# Fitting a nanobody to a TrmB-type domain

A site that mixes hydrophobic and charged side chains poses a chemical problem: a binder must cover the nonpolar surface while leaving polar groups with water or another partner. The target here, a transcription regulator TrmB N-terminal domain-containing protein from Ignisphaera, offers such a site, built from helices and their adjoining loops.

Target sequence: MSQQQDLVLKIVELLKYLEVLEGDEKTSHTLDELSKRWGVDADRARGILRKLRREGFVRRTRSGRYKLTLAAKVLIRIYKRVKR

Starting nanobody, numbered sequentially along the chain: EVQLVESGGGVVQPGGSLRLSCAASGFAISSKAMYWYRQAAGIERELIASIHNGGLTFYVDSVKGRFTISRDNSENTMYLQMNSLRAEDTGLYYCASLVEESDGDDLTPLYWGQGTLVTVSS

All structures and changes in binding described here are computed predictions, and none is measured.

At the start, the binder's CDR2 meets target Glu55 through Asn53, Gly54 and Leu56. Binder His52 and Leu56 rest against target Phe57, and binder Phe58 covers target Ile11, Leu75 and Ile78. CDR3 gathers around target Leu70. Each trial alters the best design so far, called the incumbent.

## CDR3 beside target Leu70

Consider V99D. Relative to the starting design, predicted affinity is greatly raised. Binder Val99 has no steady contact, and Asp99 only grazes target Leu70, so direct contacts do not explain the gain. The pose shifts, which suggests an indirect effect on how the loop sits. V99D is carried forward.

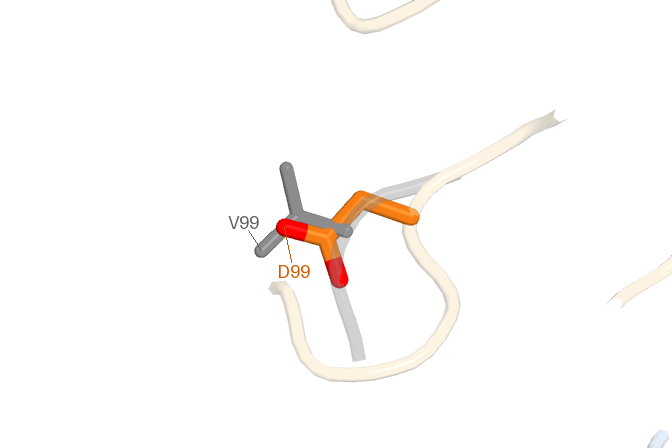
V99D, with the old side chain gray and the new one orange; target residues, blue in other close-ups, are too distant to appear. In every panel, a dashed line is a polar contact in that particular model; the description keeps to bonds found in a majority of the models.

## CDR2 and the helical face

In the F58V variant, predicted recognition of the target is far poorer than in the incumbent. Binder Phe58 lies against target Ile11 and Leu75, whereas with valine the complex cannot be placed reliably. A short, branched side chain probably cannot span two helices as the ring does.

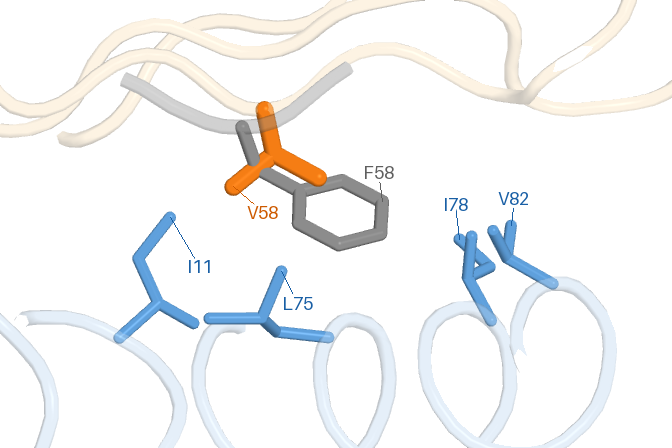
F58V beside target Ile11, Leu75, Ile78 and Val82.

N53S+L56Y+L98I+D106F appears strongly detrimental to predicted binding. In the incumbent, Asn53 and Leu56 hydrogen-bond to target Glu55, Leu56 also meets target Ile11, Leu98 covers target Leu70 and Ala71, and Asp106 is peripheral. The variant has no dependable pose. Reshaping two interface leucines may spoil their fit, but no edit is isolated.

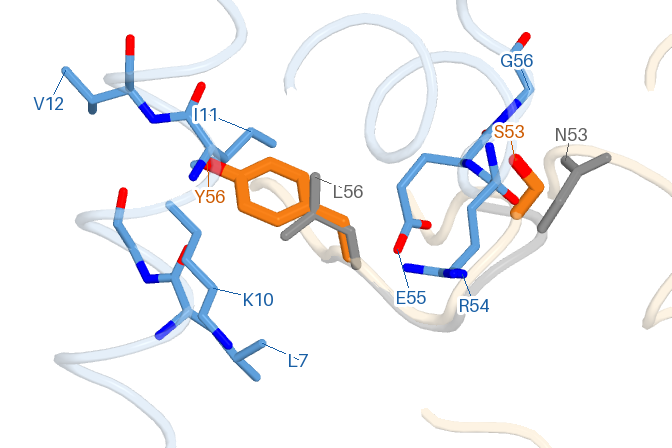
L56Y and N53S, laid onto the incumbent's pose, near target Leu7, Ile11 and Glu55.

For H52R+N53R+D103Q+D106R, the modelled interface is likely far worse than the incumbent's. Binder His52 had rested on target Phe57 and binder Asn53 on target Glu55, while the two aspartates made little contact. No clear arrangement replaces this. So much added positive charge may suit a site bearing lysines and arginines poorly.

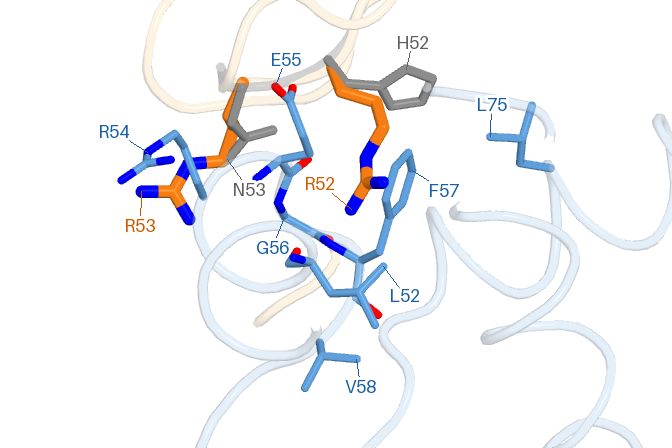
H52R and N53R, laid onto the incumbent's pose, near target Arg54, Glu55 and Phe57.

Carrying S50I, the predicted complex appears far less stable than the incumbent. Binder Ser50 just reaches target Leu75, and isoleucine leaves the pose uncertain. A hydrophobic neighbor might seem to invite a larger nonpolar group, but there may be no room for one.

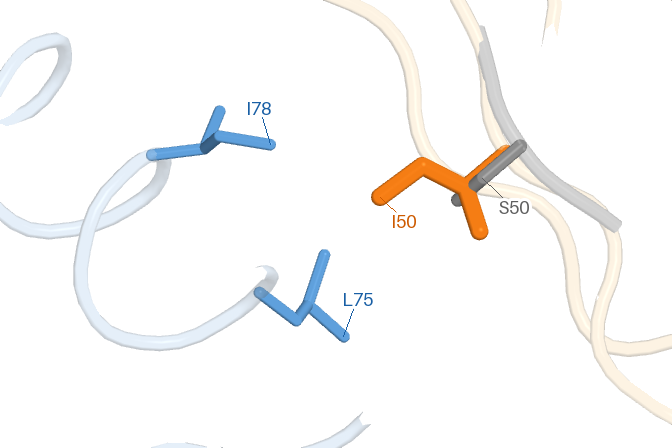
S50I, laid onto the incumbent's pose, near target Leu75 and Ile78.

## The CDR2 turn at target Glu55

The predicted interaction between the target and the N53K variant benefits. Like asparagine, binder Lys53 lies against target Glu55 and shares a backbone-to-backbone hydrogen bond with it. Elsewhere, binder Leu107 gains contact with target Lys73. Attraction to the glutamate could help, although no salt bridge to it appears. N53K joins the incumbent.

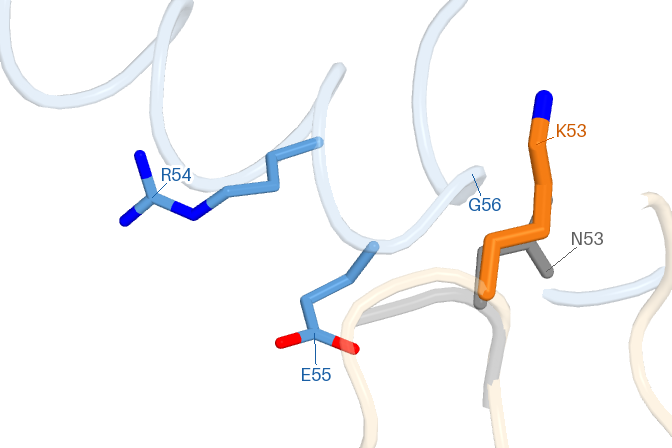
N53K beside target Arg54, Glu55 and Gly56.

Consider G54M+L56I+D99F+S102V. Expected affinity falls far below the incumbent's. Binder Gly54 had hydrogen-bonded through its backbone to target Arg54 and Glu55, binder Leu56 had covered target Ile11 and Phe57, and the two CDR3 residues had bordered target Leu70. No reliable pose remains. Glycine permits backbone angles that other residues resist, so its loss is one plausible cause.

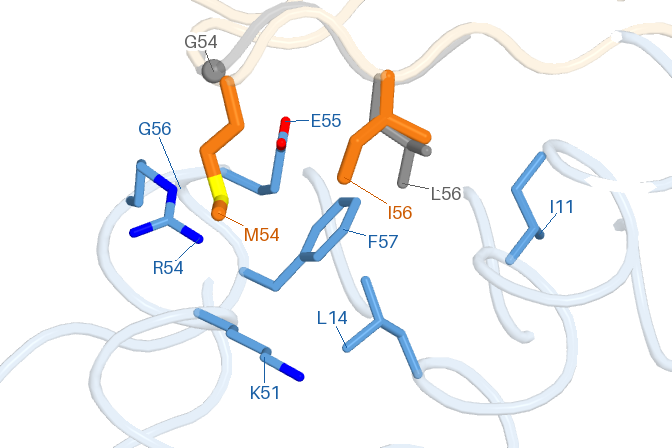
L56I and G54M, laid onto the incumbent's pose, near target Ile11, Arg54, Glu55 and Phe57.

In the K53Y variant, modelled recognition is far poorer than in the incumbent. Binder Lys53 had engaged target Glu55, but tyrosine yields no convincing complex. Although the hydrogen bond here uses the backbone, the side chain matters, perhaps because a bulky ring fits the turn less easily than asparagine or lysine.

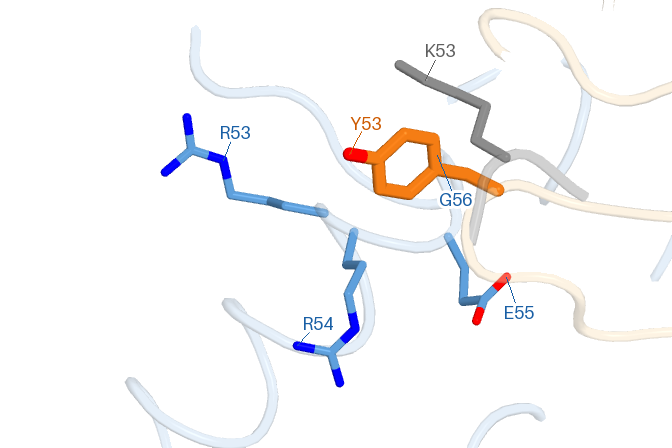
K53Y, laid onto the incumbent's pose, near target Arg53, Arg54, Glu55 and Gly56.

H52F+K53R+S102D+G104S appears detrimental to computed binding. Binder Phe52 keeps target Phe57 and adds Leu75, while binder Arg53 adds a hydrogen bond to the backbone of the target's own Arg53. Binder Asp102 touches target Leu70 more lightly than serine did, and position 104 stays marginal. Added contacts do not guarantee a better prediction.

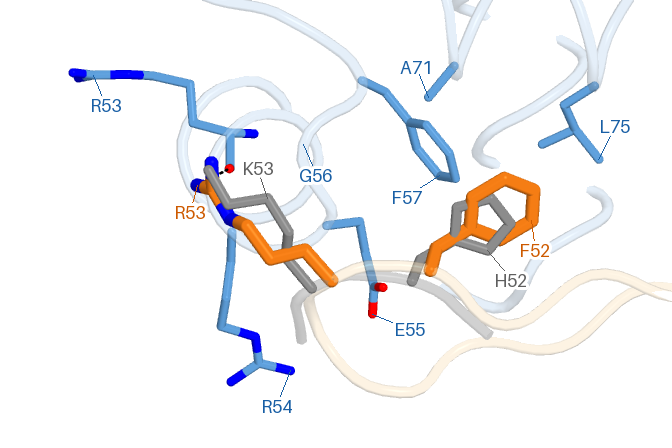
H52F and K53R beside target Arg53, Glu55, Phe57 and Leu75.

## The loops around target Leu70 and Ala71

For Y35F+K53N+G104S+L110H, the predicted interface is likely better than the incumbent's. Binder Phe35 keeps tyrosine's contact with target Val74 and adds Ala71, a nonpolar patch that may favor a ring without a hydroxyl. Binder Asn53 retains the bond to target Glu55, while Ser104 and His110 only brush target Leu70.

Elsewhere, binder Phe58 gains target Leu15, and binder Glu100 gains target Thr69 and a hydrogen bond to the Leu70 backbone. Binder Asp103 loses its salt bridges to target Arg59 and Lys67. No single edit can take the credit, and all four are carried forward, including the return to Asn53.

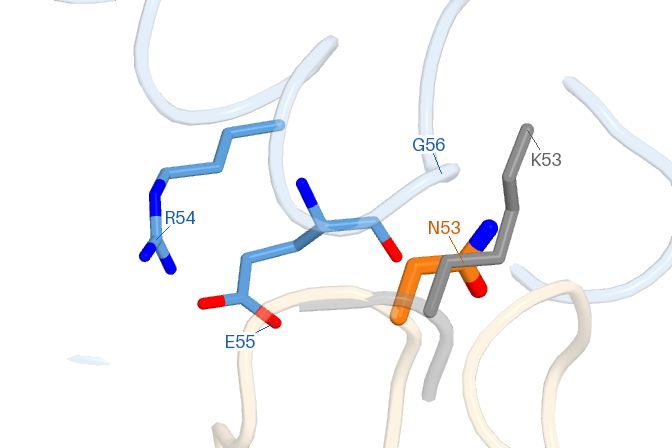
K53N beside target Arg54, Glu55 and Gly56.

Carrying F35Y+H52W+N53R+E100D, the modelled complex appears far less stable than the incumbent. Binder Trp52 reaches further than histidine, onto target Ala71, Val74 and Ile78. However, the pose shifts, and binder residues 53 to 55 lose their hydrogen bonds to target Arg54 and Glu55. The shorter Asp100 also lacks glutamate's bonds to the target backbone at Leu70 and Ala71. The new packing seems to come at the cost of polar anchoring.

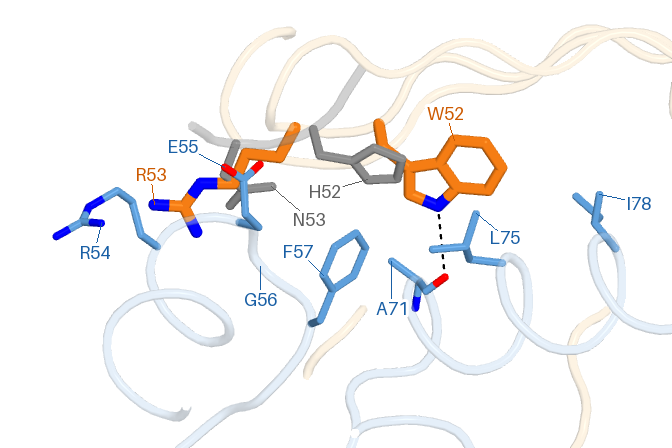
H52W and N53R beside target Glu55, Phe57, Ala71, Leu75 and Ile78.

The predicted interaction between the target and the S104N variant is essentially unaffected. Binder Ser104 skims target Leu70 and asparagine makes no lasting contact, as expected of a position facing mostly solvent. The incumbent keeps serine.

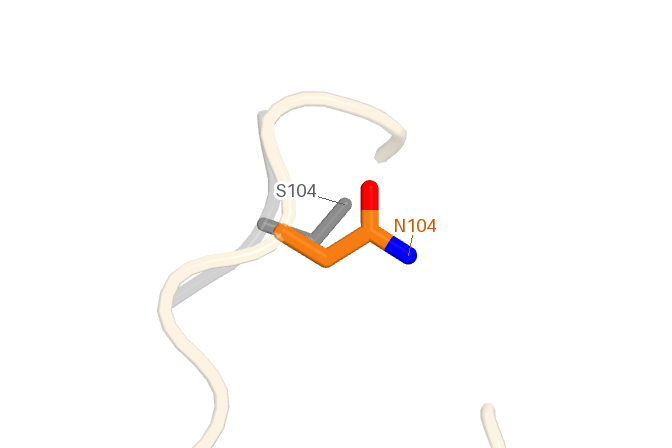
S104N, with no target residue near enough to be drawn.

## Around target Phe57 and Leu75

Consider S50G. Relative to the incumbent, predicted affinity is sharply lowered. The light touch of binder Ser50 on target Leu75 gives way to an uncertain pose. So faint a contact hardly explains why both glycine and isoleucine fare badly. Serine may instead support the local shape of CDR2.

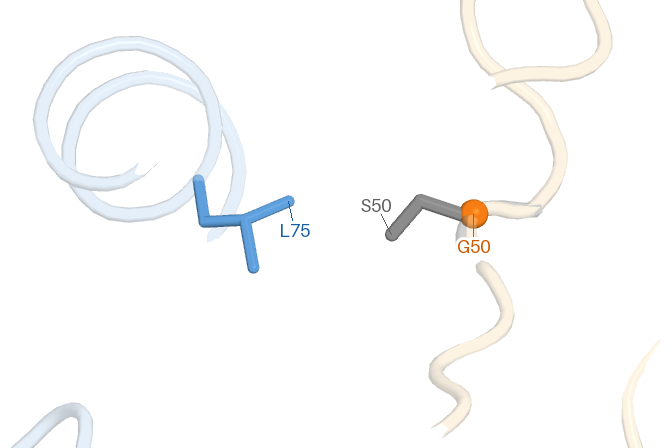
S50G, laid onto the incumbent's pose, near target Leu75.

In the F35Y+H52F+N53R+E100D variant, computed recognition is poorer than in the incumbent. Binder Phe52 trades target Glu55 for Ala71, and binder Arg53 adds a bond to the target backbone. Meanwhile, binder Tyr35 and Leu98 lose target Ala71, and Asp100 lacks the hydrogen bonds of Glu100. The salt bridges of binder Asp103 return, apparently without offsetting the losses.

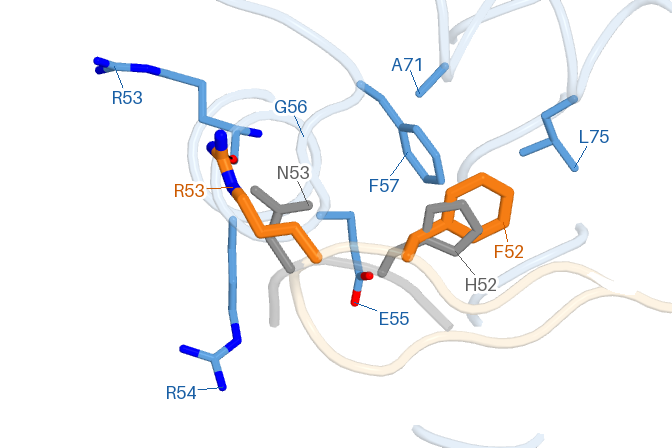
H52F and N53R beside target Arg53, Glu55, Phe57 and Ala71.

H52F alone appears detrimental to predicted binding. Both rings contact target Phe57 and Leu75, but phenylalanine again exchanges Glu55 for Ala71. Binder Leu47 gains target Ile78, while binder Phe58 loses target Leu15. This trial isolates position 52, and suggests that the smaller, polar histidine better suits a boundary between charged and hydrophobic surface.

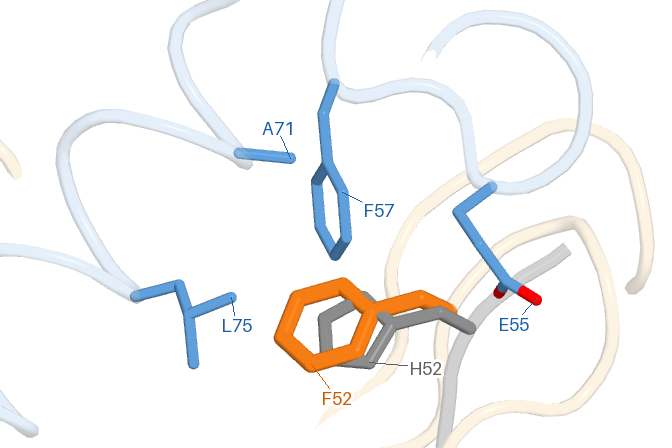
H52F beside target Glu55, Phe57, Ala71 and Leu75.

For H52Y+N53R+L98F+L107P, the computed interface is likely far worse than the incumbent's. Binder Tyr52 exchanges target Glu55 for Ala71, and although binder Arg53 adds a hydrogen bond, the neighboring glycines lose bonds to target Arg54 and Glu55. Binder Phe98 adds target Val74, but Pro107 retains only target Arg77 where leucine also covered Lys73 and Val74. A disturbed turn and proline's shorter reach could both contribute.

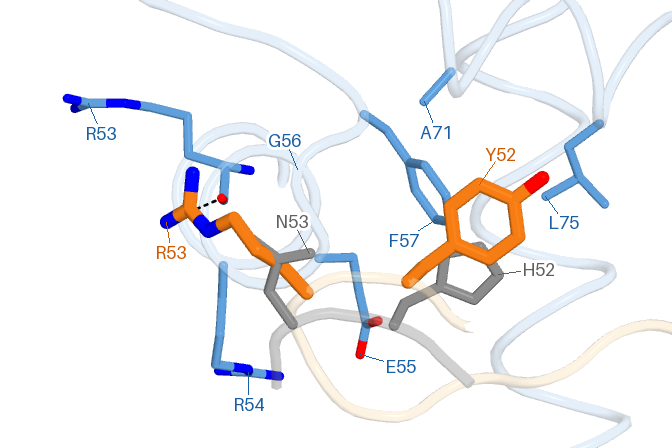
H52Y and N53R beside target Arg54, Glu55, Phe57 and Leu75.

Carrying F35Y+H52F+N53R+G54S, the predicted complex appears far less stable than the incumbent. The original residues had engaged the target around Glu55, Phe57 and Val74, and now no pose is trustworthy. The first three edits allowed a defined pose alongside E100D, so suspicion falls on replacing binder Gly54, whose backbone bonds to target Arg54 and Glu55.

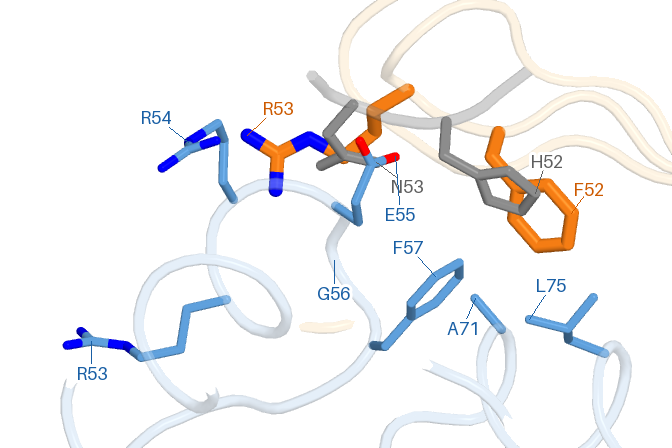
H52F and N53R, laid onto the incumbent's pose, near target Arg54, Glu55 and Phe57.

## The interface as a whole

The best design of the series carries Y35F+V99D+G104S+L110H. It is predicted to bind far better than the start, with a confidently modelled interface.

Final sequence: EVQLVESGGGVVQPGGSLRLSCAASGFAISSKAMFWYRQAAGIERELIASIHNGGLTFYVDSVKGRFTISRDNSENTMYLQMNSLRAEDTGLYYCASLDEESDSDDLTPHYWGQGTLVTVSS

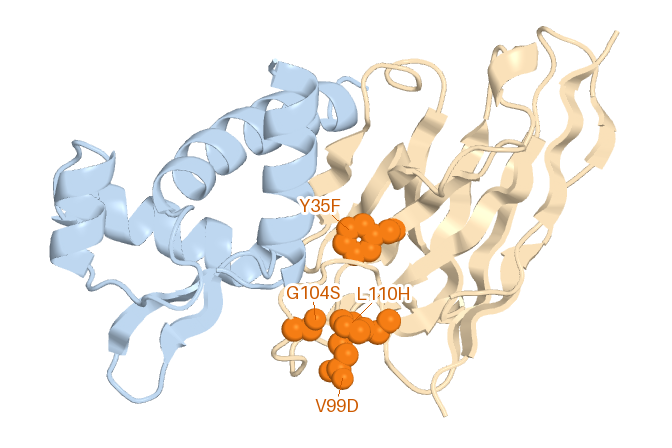
The final complex, with the target pale blue, the binder pale orange and side chains that differ from the start as orange spheres.

The predictions favor hydrophobic cover for the target's helices. The binder's aromatic Phe58 spans target Ile11, Leu15, Leu75 and Ile78, and its Leu56 covers target Leu7, Ile11 and Phe57. Binder Phe35, Leu98 and Leu107 line the target from Leu70 to Arg77, although these positions and Leu56 are varied only in combinations.

They also favor two polar anchors. One is the binder's CDR2 turn against target Arg54 and Glu55, with histidine at 52, asparagine or lysine at 53, and glycines at 54 and 55. The other is binder Glu100, long enough to reach the target backbone at Leu70 and Ala71. Binder Ser50 and Asp99 are preferred despite scant contact, while position 104 accepts serine or asparagine.

On the binder, the predictions argue against shrinking Phe58 to valine, putting larger rings at 52 or tyrosine at 53, and replacing Ser50 with glycine or isoleucine. They also disfavor combinations that remove Gly54 or gain packing while giving up the anchoring hydrogen bonds.